Student: The target is the archaeal DNA-directed RNA polymerase subunit Rpo6, with this sequence: MSRTLKRYDKYIEAEKKIKIGSIFITRYERSRIIGARALQLAFQASPFIEIPQGVNDPLEIATYELENKMLPITIRRHLPNGTSQDVPVKWLINENY
The starting binder is a nanobody: QVQLVESGGGLAQAGGSLRLSCAASGRISSSYVMAWFRQPPGKEREFVAAGSWSGSSTYYADSVKGRFTISRDNAKNTVYLQMNSLKPEDTAVYYCAAIRLRLSSNLDELTYWGQGTQVTVSS

Predicted starting complex, target first:
Amino acid sequence: MSRTLKRYDKYIEAEKKIKIGSIFITRYERSRIIGARALQLAFQASPFIEIPQGVNDPLEIATYELENKMLPITIRRHLPNGTSQDVPVKWLINENY
Amino acid sequence: QVQLVESGGGLAQAGGSLRLSCAASGRISSSYVMAWFRQPPGKEREFVAAGSWSGSSTYYADSVKGRFTISRDNAKNTVYLQMNSLKPEDTAVYYCAAIRLRLSSNLDELTYWGQGTQVTVSS
């Protein structure tokens, strides 16, 4: 298989698993996750990742945790008809062009 | 489950003071951080202050440092926000929040919100 086909596999797998909304994390979802996590870190929670040298800001640490897919959190997404899905954050793709 | 009710909002003059209260019902423990957020007119909700249940740790937004103080009375299950040196920019609906320190399985279970109390600061 070519390297291009291997790169598309993560998008295809995300589309199979995520039934409500985009395979990408939304700006609203990202802000809620980072905000809540930053407060947890500010109040003694341990990071899930090895922190880069010189990074002490809880907002920066939470952002690294999200971008490295280390947060064991789910997001509940809703359709207007009341249908919902609990989506693990690690399934969501947070890269945009 | 946790229910939060804010009070103490109202009208103040610039330079004045107000004290907001947030009465909690339900099971609040050392596993929660109590926080204040605000939503200015036409803007997104923004963080104001947070404090640990013990009162030993606090955290403030830069825009309110030195002017606002979060405190608590655990016997009354109540959190306070003392707002001094008020500015018109502090005009907002103020919300109390309880944020669970331990990661849970779902983001909506990490945060409980009150209904909000209006603060208006005139020049």
How does it sit on the target?

Tutor: It has no reliable predicted placement. All structures and outcomes here come from computation rather than experiment. Numbering runs sequentially along each chain, without an antibody scheme, and mutations are always in the binder.

Student: What does S105->Q/D108->S do?

Tutor: It is inferior to the start by the score. In the binder's CDR3 loop, one polar side chain lengthens and a negative charge disappears. Neither design settles on the target, so contacts cannot explain the difference.

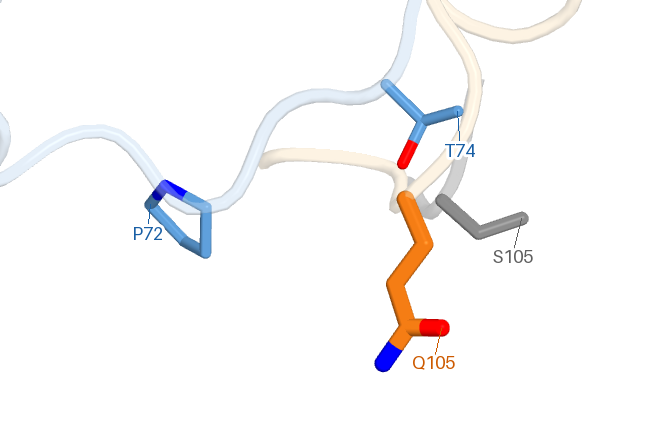
S105->Q is shown with target P72 and T74, with the old side chain gray, the new one orange and target residues blue. Throughout, dashed lines are the polar contacts of just the one model drawn; only those that persist from model to model count as bonds in the text.

Student: And A50->V/L101->N?

Tutor: By the score, this is also inferior to the start. It adds bulk in CDR2 and trades a hydrophobic CDR3 side chain for an amide, and the placement remains uncertain.

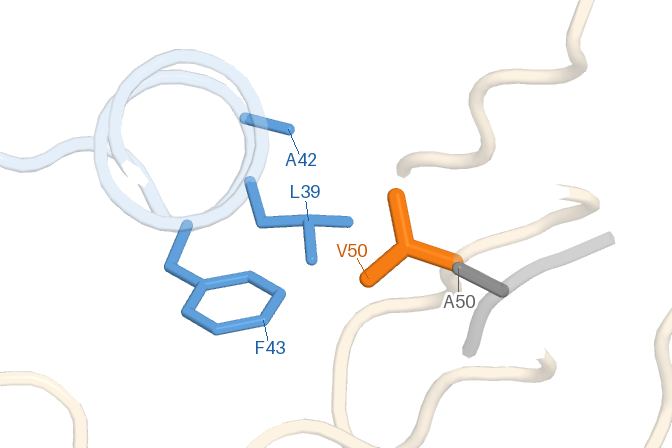
A50->V is shown with target L39, A42 and F43.

Student: How about L101->I/L103->H?

Tutor: That variant is inferior by the score, so the start remains the best design so far. One CDR3 leucine changes its branching and another becomes a polar ring, with no dependable interface to interpret.

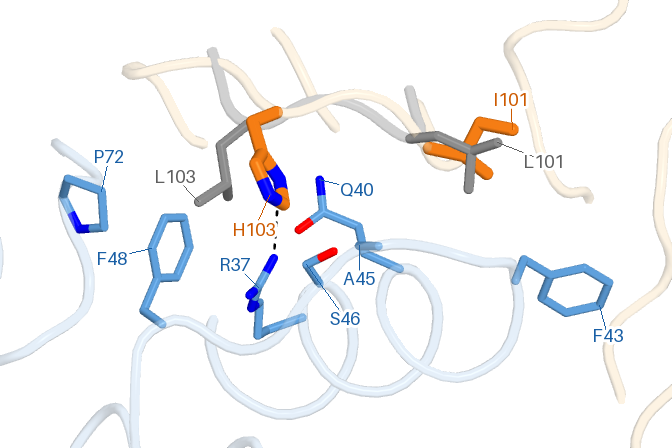
L101->I/L103->H appears with target residues including Q40, F48 and P72.

Student: What comes of I99->V/R100->T?

Tutor: It is superior by the score and becomes the best design so far. A defined pose emerges, in which CDR3's V99 rests against target A36 and L39, while T100 makes a backbone hydrogen bond to target Q40. Both side chains are smaller than before, which may let the loop approach this helix, though neither mutation can take the credit alone.

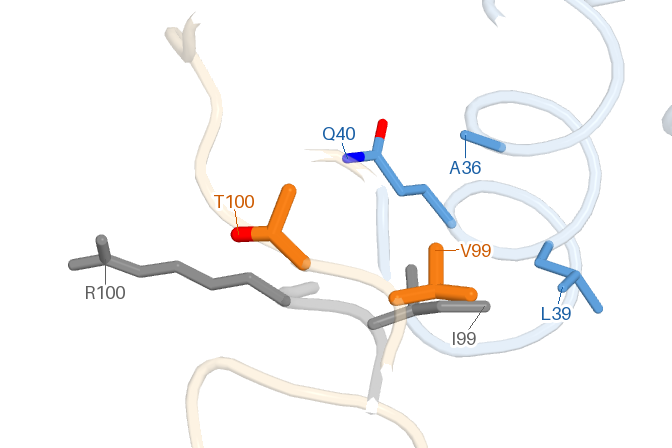
I99->V/R100->T is shown with target A36, L39 and Q40.

Student: On that background, what about S57->A/L103->V/S104->T/S105->V?

Tutor: This is superior by the score, and all four mutations carry forward. Binder position 57, in CDR2, still lies against target F43, and position 103 against target F48. Binder T104 keeps the packing on target P72 but loses the serine's hydrogen bond to its backbone. Binder V105 pairs backbone to backbone with target T74, where serine paired with P72 too. These contacts do not explain the gain. Possibly the beta-branched valines and threonine favor an extended CDR3 alongside the target strand.

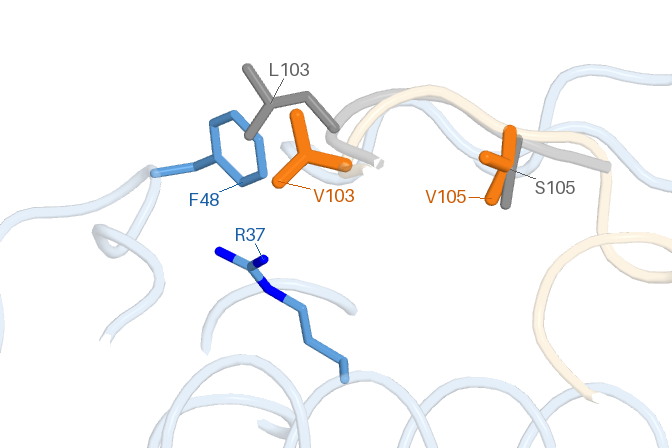
L103->V/S105->V appears with target R37 and F48.

Student: What happens with V33->H/D108->E?

Tutor: By the score it is far inferior to the best design so far, and the pose becomes uncertain. V33, in CDR1, lay against target F43, while binder D108 only grazed target R32 and R76. Both replacements are larger, but their effects cannot be separated here.

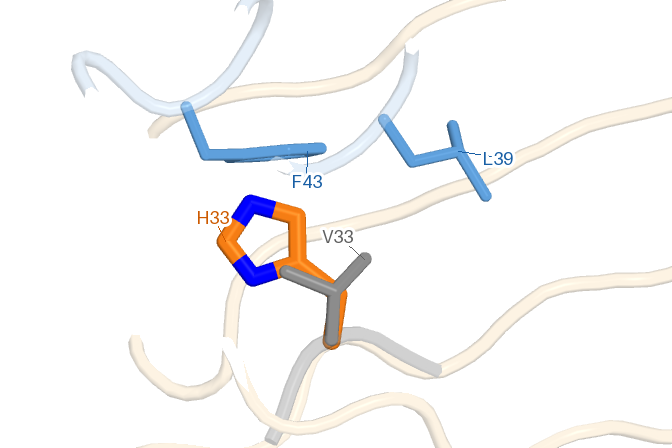
V33->H is shown with target L39 and F43, with the variant laid onto the earlier design's pose.

Student: And V99->M/N106->Q/L107->I?

Tutor: That is far inferior by the score too, with no settled placement. Previously, binder V99 met target A36, and N106 hydrogen bonded to target T74. Binder L107 packed against target E29, R32 and I75, with backbone hydrogen bonds to R32 and T74. Longer or differently branched side chains may fit poorly at these CDR3 anchors, even when their chemistry is similar.

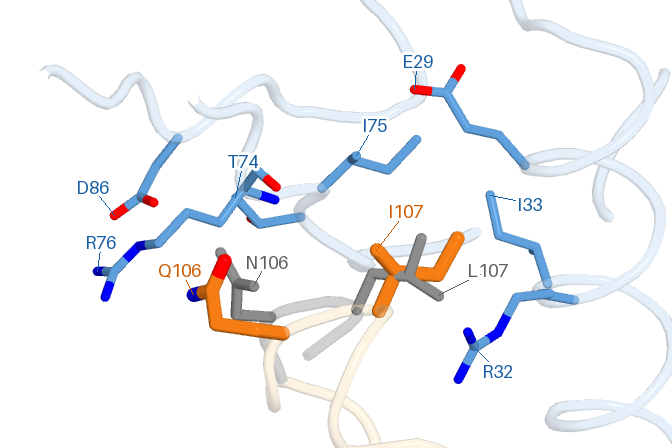
N106->Q/L107->I appears with target residues including E29, R32, T74 and I75.

Student: How does L107->F/T111->S fare?

Tutor: It is superior by the score and is the new best design so far. Binder F107 keeps leucine's packing partners and its backbone pairing with target T74, and reaches target Y28 and I33 as well, although the hydrogen bond to R32 goes. The broad ring plausibly fills more of the space between helix and strand. Binder S111 just brushes target R32, where threonine also brushed A36.

Elsewhere, binder V33 and A50 take over from F37 against target L39, binder S52 leaves target F43, and binder R45 approaches the likewise positive target R32. The ring is the likelier source of the gain, but it is not tested alone.

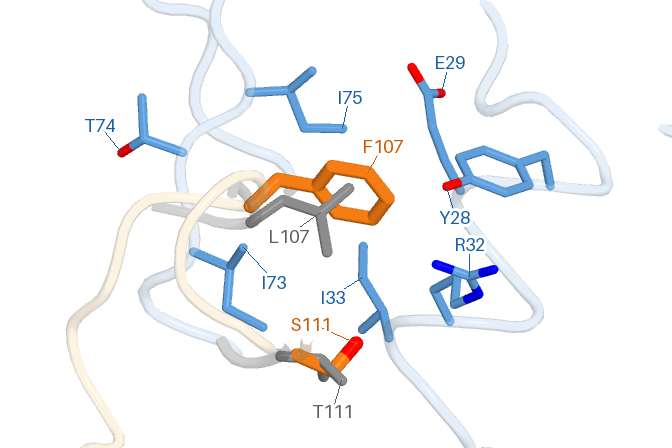
L107->F/T111->S is shown with target residues including Y28, R32, I33 and I75.

Student: What about V33->H/Y59->M/L101->V?

Tutor: By the score this variant is superior, so all three mutations are kept. Binder H33 touches target F43 but gives up valine's contact with L39. In CDR2, M59 covers target A42 and F43 as tyrosine did, and in CDR3, V101 only skims target Q40, which leucine packed against. Binder S52 regains target F43, while binder F47 and A50 leave target L39. No clear reason for the gain emerges, but histidine at 33 is evidently acceptable here, despite its earlier showing alongside D108->E.

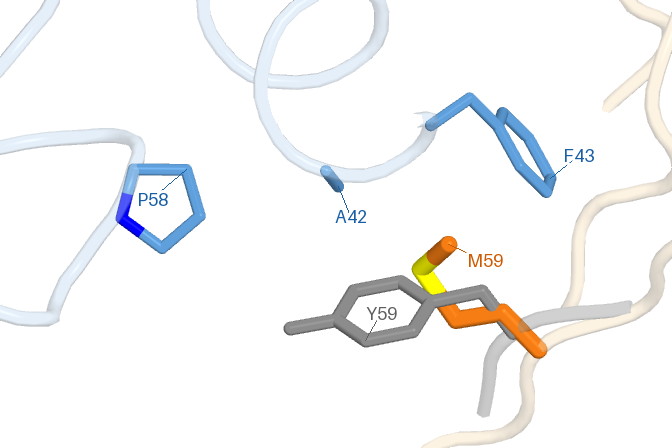
Y59->M is shown with target A42, F43 and P58.

Student: What does R102->F/F107->R give?

Tutor: A design far inferior by the score, without a dependable pose. Binder R102 had a backbone hydrogen bond to target Q40. The other mutation replaces the ring lying against target I33 and I75 with a positive charge, near target R32. Lost packing and repulsion are plausible causes, though position 102 may contribute.

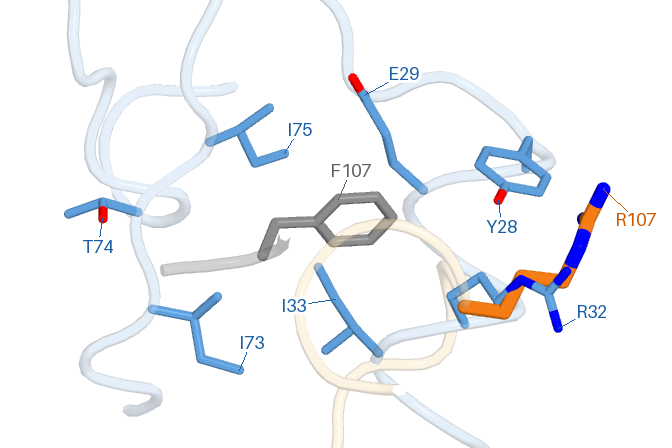
F107->R is laid onto the earlier design's pose, with target residues including R32, I33 and I75.

Student: And A35->V/R102->K?

Tutor: It is inferior by the score. V35, in CDR1, packs against target L39, which alanine hardly reached, and binder K102 preserves the backbone bond to target Q40. Binder H33 also gains target L39, while binder L110 replaces framework W113 against target R32. The cause is unclear, but added packing does not guarantee improvement.

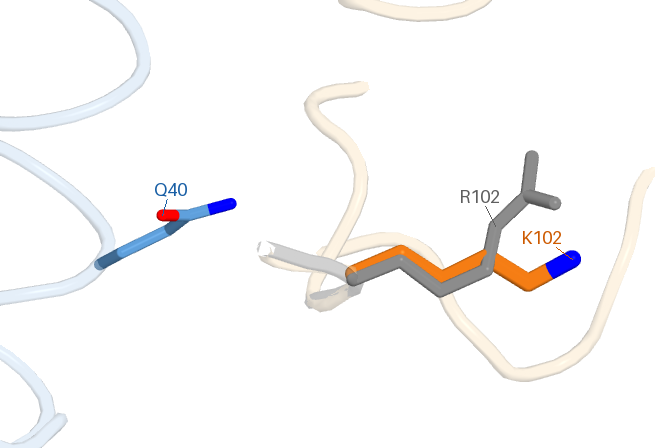
R102->K appears with target Q40.

Student: What is the effect of A35->S/V99->K/F107->N?

Tutor: The variant is far inferior by the score and loses its defined placement. Binder A35 was only on the fringe of target L39, but V99 sat against target A36 and L39, and F107 spanned the helix and strand. A long, charged lysine and a small, polar asparagine probably make poor substitutes at those two largely nonpolar contacts.

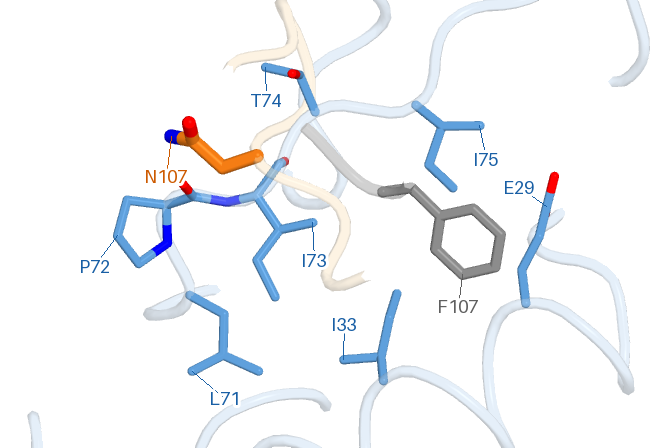
F107->N is laid onto the earlier design's pose, with target residues including E29, I33, T74 and I75.

Student: How does M59->Y/V105->T/N106->S/F107->L compare?

Tutor: By the score it is far inferior to the best design so far, although it holds a pose. Binder Y59 meets target F43 but not A42, and T105 retains the backbone pairing with target P72 and T74. Binder S106 loses asparagine's hydrogen bond to target T74, and L107 loses target Y28. Binder L107 and S111 gain backbone bonds to target R32, but binder S52 and W113 lose their packing. Since Y59 and L107 both served in earlier best designs, the large drop may reflect several losses adding up.

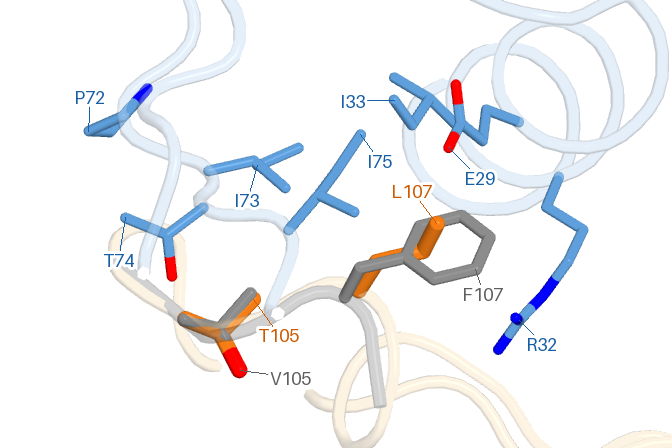
V105->T/F107->L is shown with target residues including R32, I33, P72 and T74.

Student: What about T58->V/M59->F/V101->I/N106->R?

Tutor: That one is inferior by the score. In CDR2, V58 drops threonine's faint contact with target F43, while F59 covers target A42 and F43 as methionine did. Binder I101, like valine, only skims target Q40. The clearest change is at binder 106, where arginine gives up the hydrogen bond to target T74 and brings a positive charge close to target R76. Repulsion there may account for part of the loss.

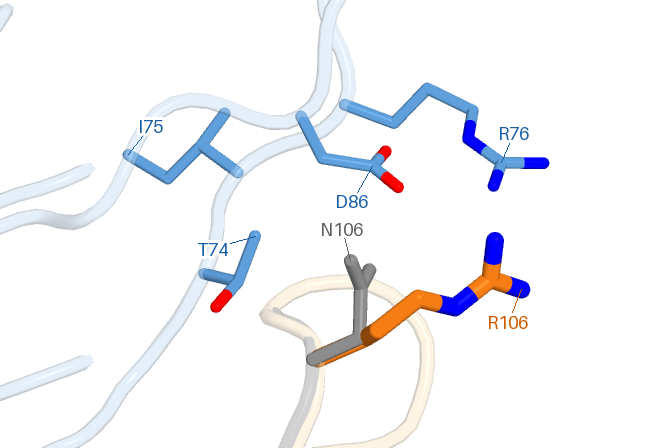
N106->R appears with target T74, I75, R76 and D86.

Student: And G51->M/N106->L?

Tutor: By the score this is superior, making it the best design so far. Binder L106 exchanges the hydrogen bond to target T74 for packing against T74 and R76. Threonine has a methyl group and arginine a hydrocarbon stem, so even these polar residues offer leucine a surface. M51, in CDR2, grazes target F43 just as glycine did. Binder H33 also gains target L39 and Q40, and binder L110 gains target I73. The wider packing plausibly helps, though either mutation could contribute to it.

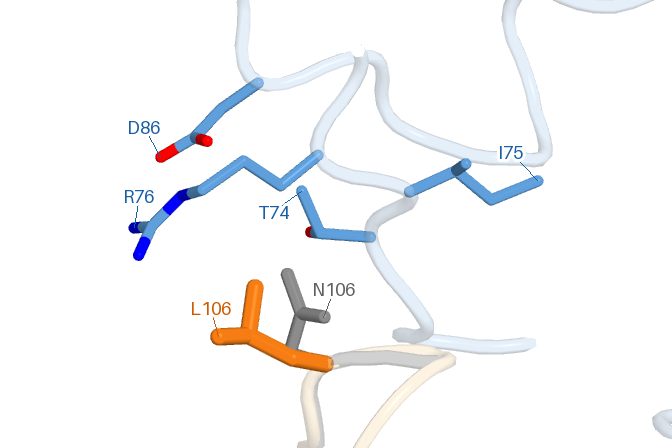
N106->L is shown with target T74, I75, R76 and D86.

Student: How does S52->I/A57->M/L106->N turn out?

Tutor: Inferior by the score. The two larger CDR2 side chains meet target F43, as the small ones did, and find no new partner. Binder N106 does not recover its former hydrogen bond and only brushes target T74, R76 and D86. The contacts that binder H33 and L110 had just gained vanish too. This fits a useful role for leucine at 106, although crowding in CDR2 is also possible.

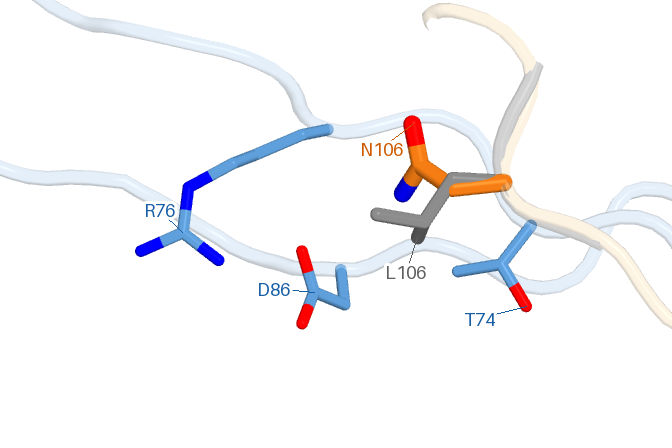
L106->N appears with target T74, R76 and D86.

Student: What does H33->V/T100->R do?

Tutor: Restoring these two starting residues gives a variant far inferior by the score, with an uncertain pose. Binder H33 lay against target L39, Q40 and F43, and T100 bonded to Q40 through its backbone. Valine at 33 was compatible with earlier defined poses, whereas no design with arginine at 100 has had one. That casts more suspicion on the long, charged side chain, without isolating it.

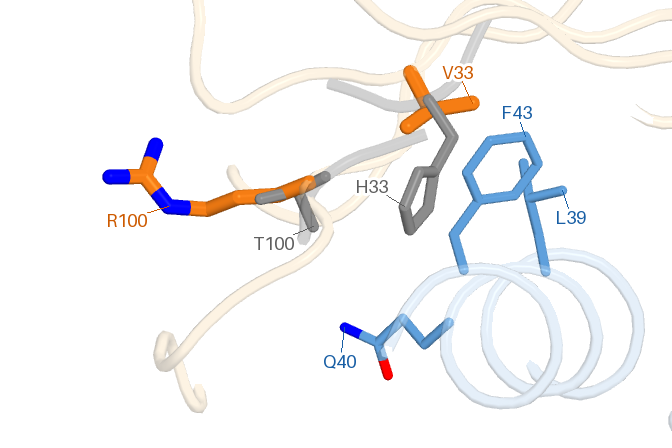
H33->V/T100->R is shown with target L39, Q40 and F43.

Student: And V99->R/F107->Q/S111->V?

Tutor: It is far inferior by the score, and no reliable placement is predicted. Arginine replaces the compact valine facing target A36 and L39, and glutamine replaces the ring reaching target Y28, I33 and I75. Binder S111 had only a marginal contact with target R32, so losing the two hydrophobic anchors seems the likelier cause.

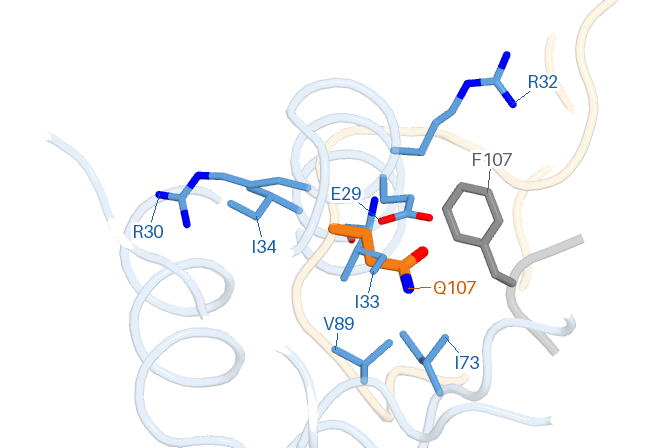
F107->Q is laid onto the earlier design's pose, with target residues including E29, R32, I33 and I73.

Student: What comes of M59->L/V99->L/T100->H/F107->N?

Tutor: By the score it is far inferior as well, again without a settled pose. Binder position 59, which faced target A42 and F43, stays hydrophobic. Positions 99 and 100 both grow where CDR3 approached target A36, L39 and Q40, and 107 loses its ring. Crowding at one spot and missing packing at the other could both matter.

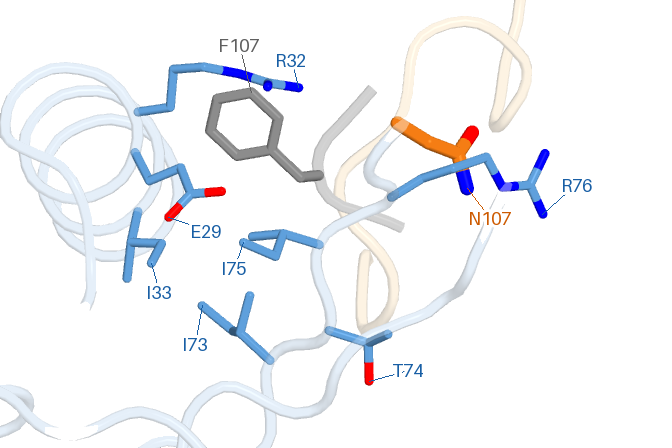
F107->N appears with target residues including E29, R32, I33 and I75.

Student: Which design is best overall, and what does this target want from a binder?

Tutor: The best is the variant that added G51->M/N106->L, with this sequence: QVQLVESGGGLAQAGGSLRLSCAASGRISSSYHMAWFRQPPGKEREFVAAMSWSGSATMYADSVKGRFTISRDNAKNTVYLQMNSLKPEDTAVYYCAAVTVRVTVLFDELSYWGQGTQVTVSS

It is far superior to the start by the score and has a confidently predicted interface. It carries V33->H in CDR1, G51->M/S57->A/Y59->M in CDR2, and I99->V/R100->T/L101->V/L103->V/S104->T/S105->V/N106->L/L107->F/T111->S in CDR3.

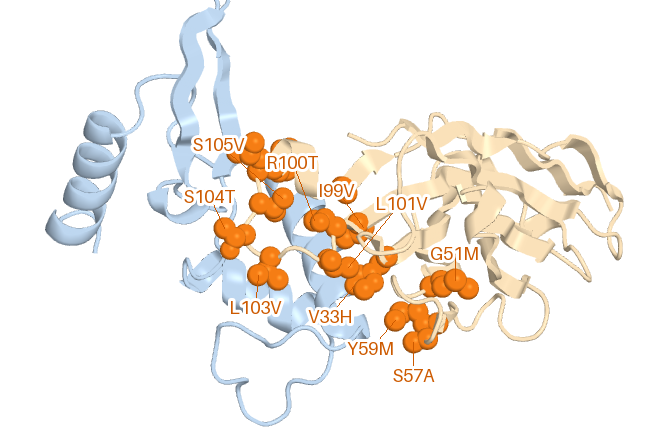
The whole final complex is shown with the target pale blue, the binder pale orange and the side chains that differ from the start as orange spheres.

The predictions favor a CDR3 that lies along the target strand, with the backbones of binder 105 and 107 paired to target T74. They favor phenylalanine at 107, against target Y28, E29, R32, I33 and I75, and leucine at 106, over target T74 and R76. Compact residues suit the approach to the helix: valine at 99 against target A36 and L39, and threonine at 100, whose backbone joins that of binder R102 in bonding to target Q40. Binder V103 and T104 cover target F48 and P72, binder L110 meets target I33, A36 and I73, and framework W113 rests on target R32. A second patch surrounds target F43 with binder H33, M59 and the small A50, S52 and A57.

The predictions disfavor polar or charged replacements at binder 107, larger side chains at 99 and 100, and a positive charge at 106 beside target R76. Because every variant combines mutations, these preferences are inferences, and position 33 shows how much a residue's predicted effect can depend on its company.